Designing a minibinder for the sigma factor SigE

The target is SigE from Planctomycetia, an ECF sigma factor, one of the proteins that direct bacterial RNA polymerase to promoters. The site is largely helical, with nonpolar side chains bordered by polar and charged ones.

Target sequence: MSDTEPPDWSAVIHQHAERVFRIAYRILGSVHDAEDVSQEVFTEAMSVHRSGMVRTWTGLMVRLATVRALDRLRRNQGRPGALPNGDFTPSPEPQPDQELIATELATWLRGEIESLPTQQAAIFSLAYFEQLSRNEIATALDVSPEAVSTTLYKARKRLSSRLAVIQGEKS

Starting binder, 69 residues: DIVKEFKKEIKEFLSKKKYDKDEVYKIFKKYVGSSGNLFEIFLVLLEMPDGDEIIAVFIDLVQKAYRQR

This is the structural model for those sequences.
Amino acid sequence: MSDTEPPDWSAVIHQHAERVFRIAYRILGSVHDAEDVSQEVFTEAMSVHRSGMVRTWTGLMVRLATVRALDRLRRNQGRPGALPNGDFTPSPEPQPDQELIATELATWLRGEIESLPTQQAAIFSLAYFEQLSRNEIATALDVSPEAVSTTLYKARKRLSSRLAVIQGEKS
Amino acid sequence: DIVKEFKKEIKEFLSKKKYDKDEVYKIFKKYVGSSGNLFEIFLVLLEMPDGDEIIAVFIDLVQKAYRQR
């Protein structure tokens, strides 16, 4: 394990910038916020490297992007519209009814993620937004694949229960 | 009932264990329609055993619709 070697930071940033931005953007829904988180991630990665705590660069970047985007999401709840804000790009293929409902569902999901403990929210986001396998999530977050499965099961049950309430409240 | 047919079709689909994302997208597009059924479809998926991969594909579809700027 020789992950204490000094890296070429330009190469590290180049290799990981797109993934870090994508992870943050899928959690936050905002280009501006995702860019801010990306900068924070690389700044923090340098600090983690100096402390000798890097196992793999990919795992570190995935973890930092996820955790820092979740922290930002929680800070944003005091600003109207911040969570579902800004970066809406029209599709040339119209689905107007589905587009409106899809926006509502995406907003609801971000609110539910915000209410979860950080590790559970991270596992949720990596599984469902980034489509990482259980093993990839386990490696990135330094947890067992079984813990990932248990957490996703609990997340599904929580979302199912809360969503069933919403469906029962139709008026 | 569209949601009942979706539940039947997706259960049968998952029992086969051999699928790709394009097949999953086709099923979702077939049943996603007017207001309200995205949430009902999502609820069906949340209640399925071992449905994490399918849920991820559904959320990806939803997020793509949301990011149509």

Every structure and binding effect described here is a computed prediction, not a measurement. Each trial mutates the binder and is compared with the best design so far, initially the starting one.

Trial 1. Q: Which direction does predicted binding move with L to E at position 38, I to L at 55 and A to V at 65?
A: Sharply downward, with no reliable pose. Binder L38 originally rests on target I101 and A102, and binder I55 on target Y128 and R156, while position 65 makes no lasting contact. Adding charge at 38 or reshaping 55 may spoil the fit.

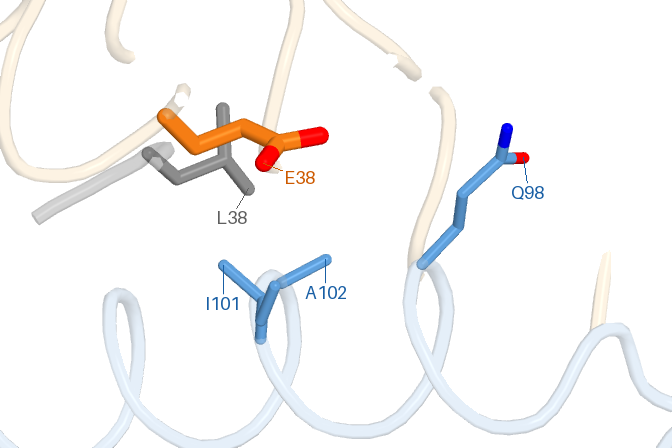
L to E at position 38 near target Q98, I101 and A102, with the old side chain gray, the new one orange and target residues blue. Each close-up shows one of several predicted models, with close polar atoms joined by dashes; only those that persist from model to model count as bonds in the text.

Trial 2. Q: Would the binder be expected to bind better or worse after E to D at position 23, L to K at 43, E to D at 47 and V to I at 62?
A: Better, and all four mutations carry forward. In helix 3, binder K43 keeps leucine's packing against target L163 and A164 and adds a hydrogen bond to S160, plausibly suiting this partly polar patch. Binder D47 still bonds to target S160. Position 23 stays off the interface, and 62 loses contact with target A102 and L105.

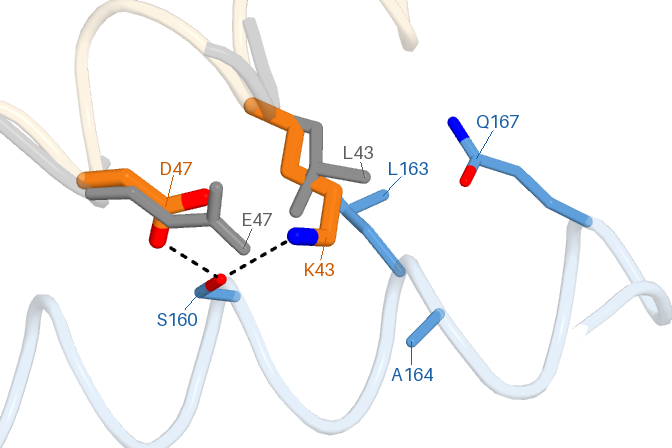
L to K at position 43 and E to D at 47, with target S160, L163, A164 and Q167.

Trial 3. Q: Do F to I at position 42, L to I at 46, I to K at 55 and Q to P at 63 impair modelled binding?
A: Yes, severely, and no dependable pose emerges. Binder F42 normally sits against target L105, W108 and L109, which isoleucine may cover poorly. Lysine at 55 could repel target R156, and proline could disrupt binder helix 4.

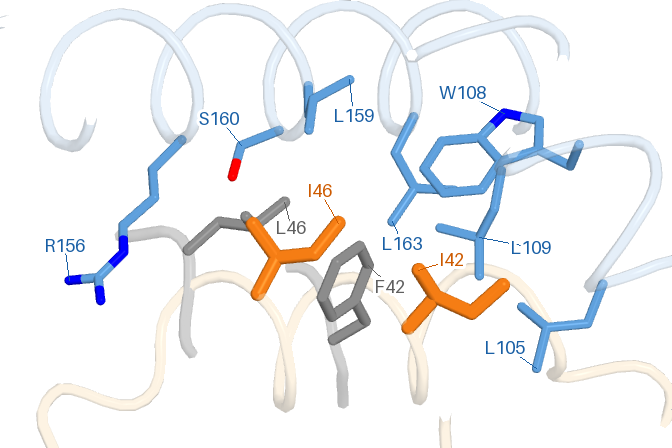
L to I at position 46 and F to I at 42, with target L105, W108, L109, R156 and L159.

Trial 4. Q: What happens to predicted binding with E to R at position 40, K to Y at 43, L to Q at 46 and A to R at 56?
A: It gets much weaker, and the binder's placement is uncertain. Glutamine may be too polar to replace binder L46 against target R156, L159 and S160. Arginine may crowd the spot where binder A56 meets target Y128 and Q131.

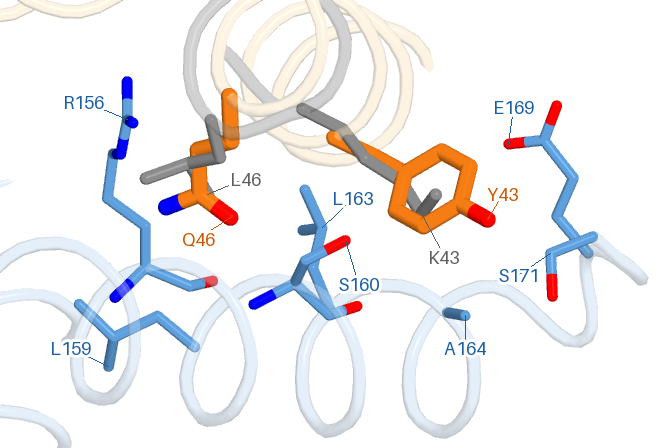
K to Y at position 43 and L to Q at 46, with target R156, L159, S160 and L163.

Trial 5. Q: Is computed binding stronger or weaker with K to R at position 29, L to P at 38 and A to S at 56?
A: Neither; about equal, so the mutations are not kept. Binder S56 retains alanine's contacts and adds a hydrogen bond to the backbone of target A127. Position 29 is off the interface, and either residue at 38 only grazes target L105.

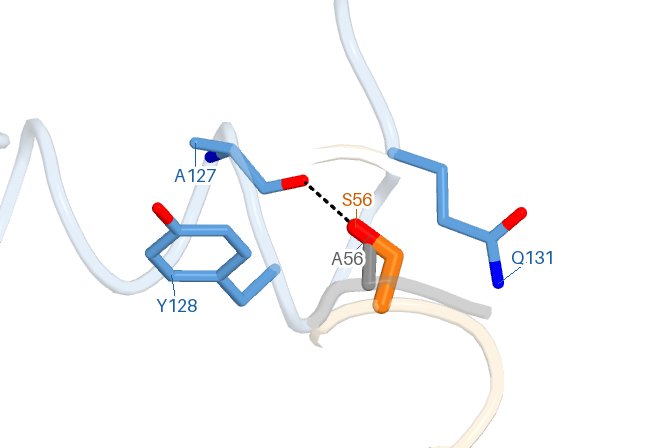
A to S at position 56, with target A127, Y128 and Q131.

Trial 6. Q: Which way does predicted binding move with F to Y at position 42, I to K at 62 and Q to N at 63?
A: Far downward, without a trustworthy pose. Tyrosine would bring a hydroxyl into the nonpolar patch around target L105, W108 and L109, a possible cost. The new charge at 62, or shortening the side chain that touches target R26 from 63, could also contribute.

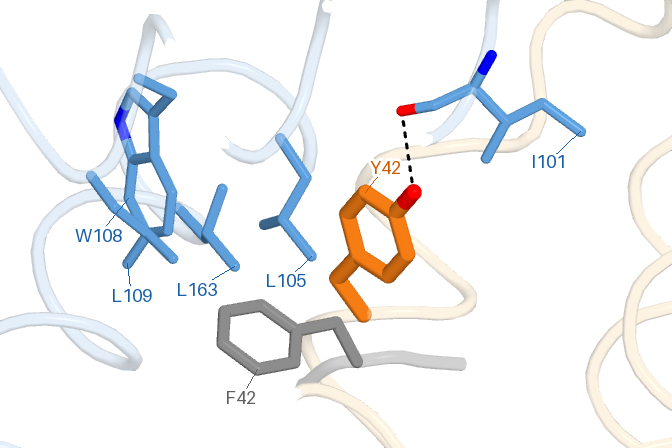
F to Y at position 42, with target L105, W108, L109 and L163.

Trial 7. Q: Should the binder bind better or worse after L to P at position 38, E to Q at 40 and R to K at 67?
A: Neither; it is predicted to be similar and is set aside. The pose shifts, with binder P38 meeting target I101 and binder Q40 leaning on target Q167, where glutamate only brushes it. Position 67 stays clear. These positions appear adaptable.

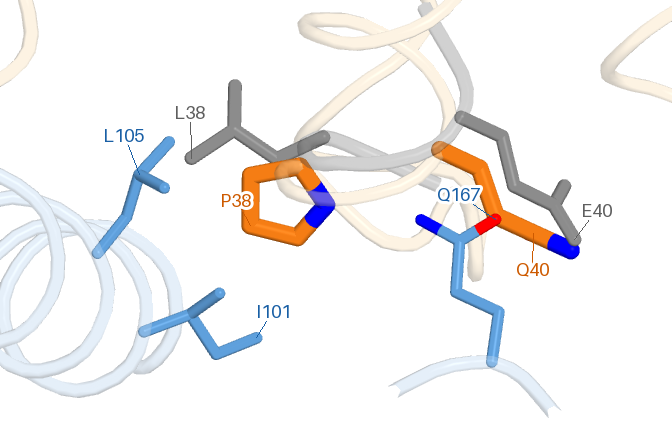
L to P at position 38 and E to Q at 40, with target I101, L105 and Q167.

Trial 8. Q: Do D to L at position 52, I to E at 55, Q to K at 63 and R to E at 67 impair predicted binding?
A: Yes, it is impaired. Binder D52 hydrogen-bonds to target Y128 and forms salt bridges with R134 and R156, none of which leucine can do. Binder E55 picks up the bonds to target Y128 and R156, apparently without making up the loss. Binder K63 also puts positive charge beside target R26.

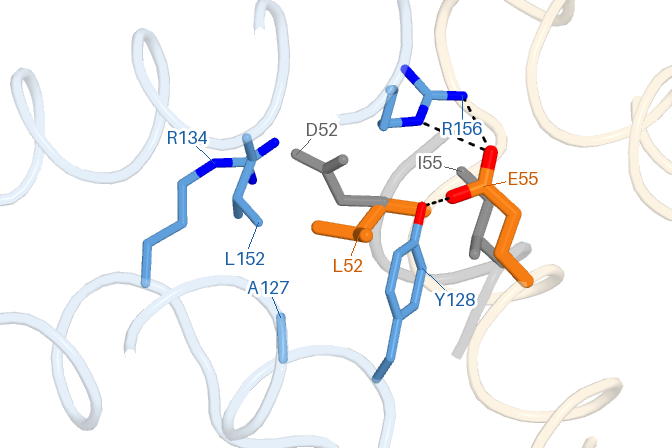
D to L at position 52 and I to E at 55, with target Y128, R134, L152 and R156.

Trial 9. Q: What happens to modelled binding if we go with F to Y at position 39, E to T at 40 and L to I at 46?
A: It gets weaker. Binder Y39 trades contact with target E104 for I166, binder T40 gains a hydrogen bond to target Q167, and binder I46 keeps leucine's partners. The contacts offer no clear explanation.

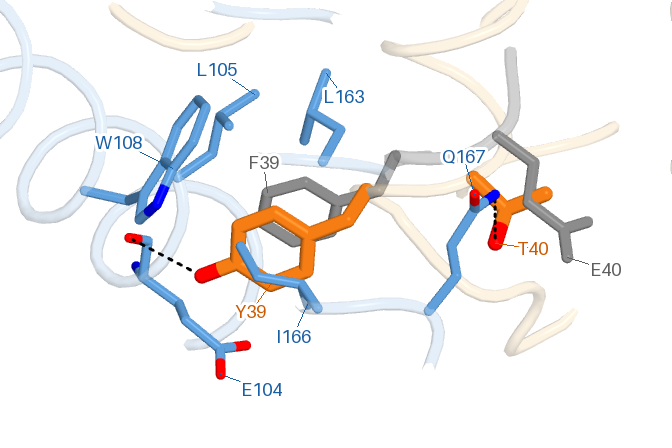
F to Y at position 39 and E to T at 40, with target E104, W108, I166 and Q167.

Trial 10. Q: Is predicted binding stronger or weaker with K to L at position 43, Q to E at 63 and Y to F at 66?
A: Weaker. Binder E63 gains a salt bridge with target R26, and position 66 still touches target T103. However, binder L43 cannot hydrogen-bond to target S160 and binder F39 slips off target W108, losses that may outweigh the new bridge.

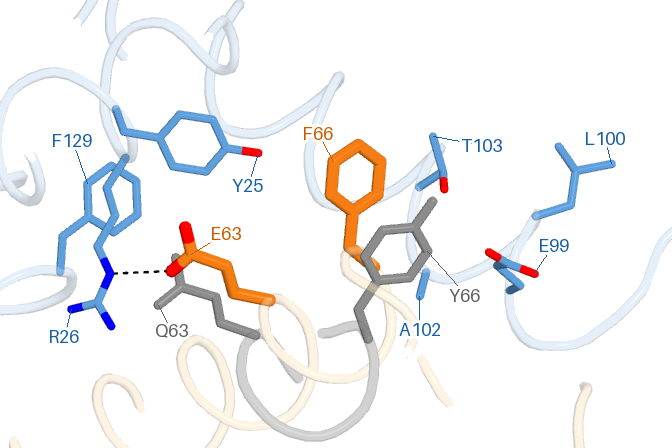
Y to F at position 66 and Q to E at 63, with target R26 and T103.

Trial 11. Q: Which direction does computed binding take with L to P at position 38, F to R at 42 and Q to Y at 63?
A: Steeply downward, with no credible pose. Proline at 38 is tolerated in trials 5 and 7, so suspicion falls on the other mutations, particularly an arginine charge pushed against target L105, W108 and L109.

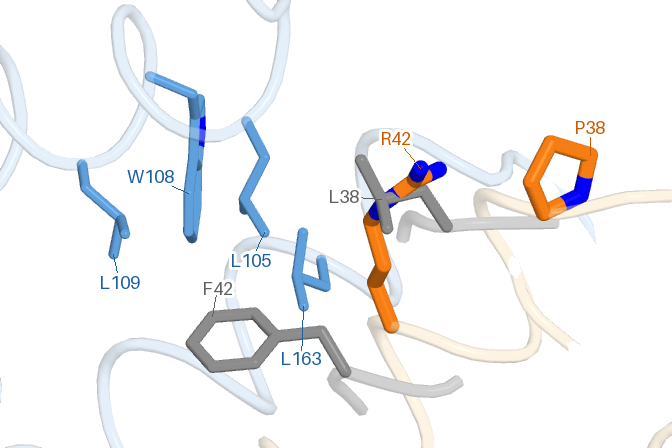
F to R at position 42 and L to P at 38, laid onto the earlier design's pose, with target L105, W108, L109 and L163.

Trial 12. Q: Would predicted binding be better or worse after L to Q at position 38, E to A at 40, K to R at 43 and R to E at 69?
A: Neither; it is similar, and nothing carries forward. Binder Q38 hydrogen-bonds to the backbone of target I101. Binder R43 keeps its packing and exchanges the bond to target S160 for one to Q167 and a salt bridge with E169, so another long, basic side chain seems to fit. Positions 40 and 69 hardly engage.

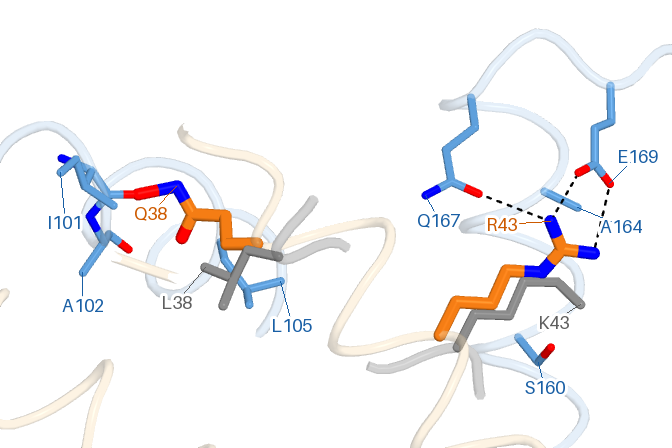
K to R at position 43 and L to Q at 38, with target I101, S160, Q167 and E169.

Trial 13. Q: Do L to E at position 38, E to R at 40, K to V at 43 and M to F at 48 impair modelled binding?
A: Yes. Binder V43 reaches only target L163, and both 43 and 47 lose their hydrogen bonds to target S160, a plausible cause. Binder E38 sets a charge against nonpolar target L105. Binder R40 gains a salt bridge with target E169, while 48 still just skims target R156.

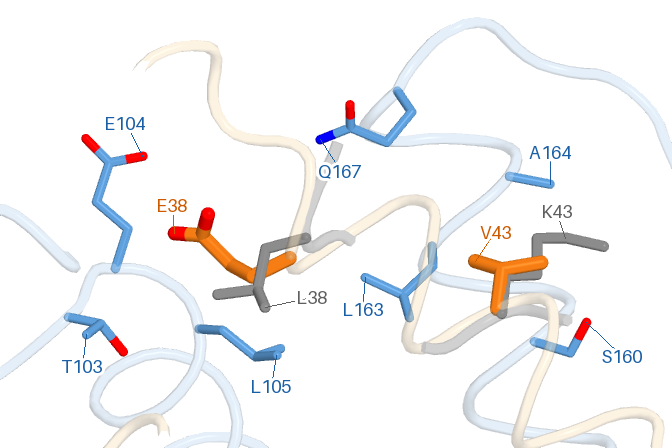
K to V at position 43 and L to E at 38, with target L105, S160, L163 and A164.

Trial 14. Q: What happens to predicted binding with E to Y at position 40, L to Y at 46 and Q to D at 63?
A: It weakens greatly, and the model cannot place the binder with confidence. Tyrosine may be too bulky for leucine's place against target R156, L159 and S160, though the other mutations cannot be cleared.

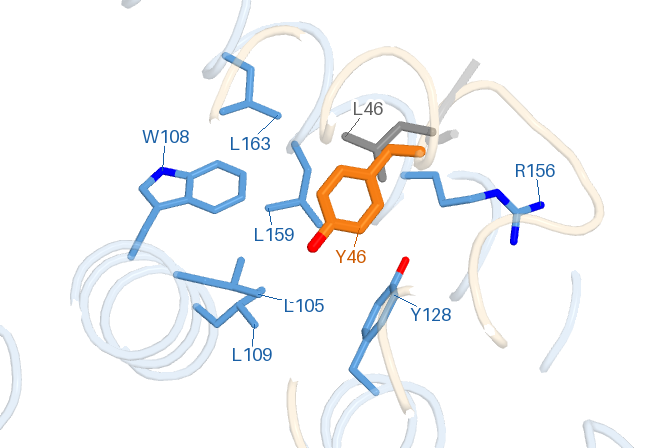
L to Y at position 46, with target Y128, R156, L159 and L163.

Trial 15. Q: Is computed binding stronger or weaker with F to Y at position 39, K to Q at 43, I to L at 59 and I to E at 62?
A: Much weaker. The pose shifts: binder Y39 leaves target E104 and L105, and binder L59 leaves target Y128. Binder Q43 hydrogen-bonds to target S160 and Q167, and binder E62 pairs with target R110, but these polar gains apparently cannot offset the disturbed packing.

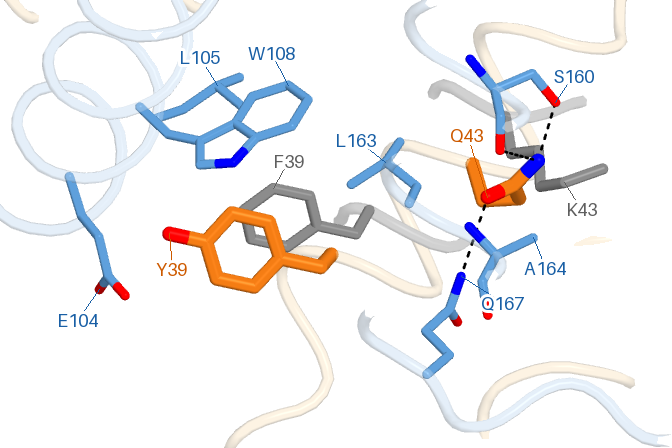
F to Y at position 39 and K to Q at 43, with target L105, W108, S160 and Q167.

Trial 16. Q: Which direction does predicted binding move with F to A at position 28, G to D at 33 and A to S at 56?
A: Upward, and all three mutations are kept. In helix 2, position 28 stays off the target and binder D33 just brushes target Q98. Binder S56 keeps alanine's partners. Elsewhere, binder F39 gains target I101 and binder I59 gains target F124, but other contacts are lost, so the cause is unclear.

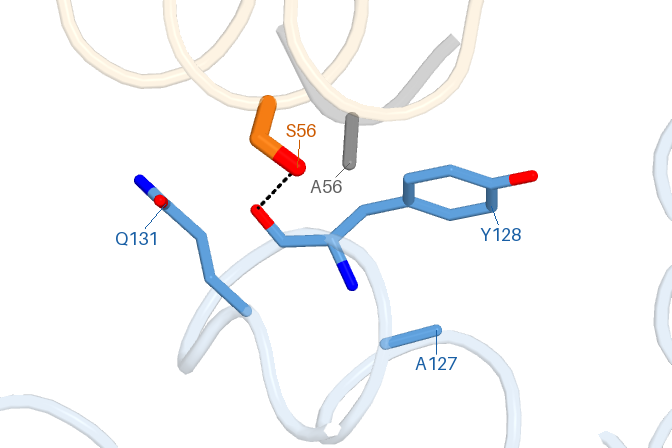
A to S at position 56, with target A127, Y128 and Q131.

The best design overall combines the mutations of trials 2 and 16. It has a confidently modelled interface and is predicted to bind far better than the start.

Final sequence: DIVKEFKKEIKEFLSKKKYDKDDVYKIAKKYVDSSGNLFEIFKVLLDMPDGDEIISVFIDLIQKAYRQR

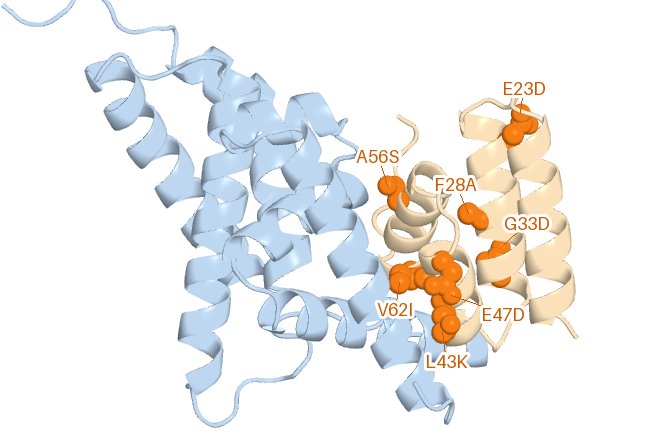
The final complex, with the target pale blue, the binder pale orange and side chains that differ from the start as orange spheres.

What does this target want? Since mutations always come in groups, each preference is an inference. The predictions favor a nonpolar core from binder helices 3 and 4: F39 and F42 against target L105 and W108, L46 against target L159, and I55 and I59 against target Y128. Every variant altering one of these positions is predicted to bind worse, even with conservative replacements.

Around that core, the predictions favor aspartate at binder position 52 for target Y128, R134 and R156, a long basic side chain at 43 lying across target L163 and A164, and an acid at 47 bonding to target S160. Position 56 seems to suit a small residue, while 38 and 40 accept more variety. The predictions argue against charge or hydroxyls in the core, bulk at 46 or 56, and giving up packing for extra salt bridges.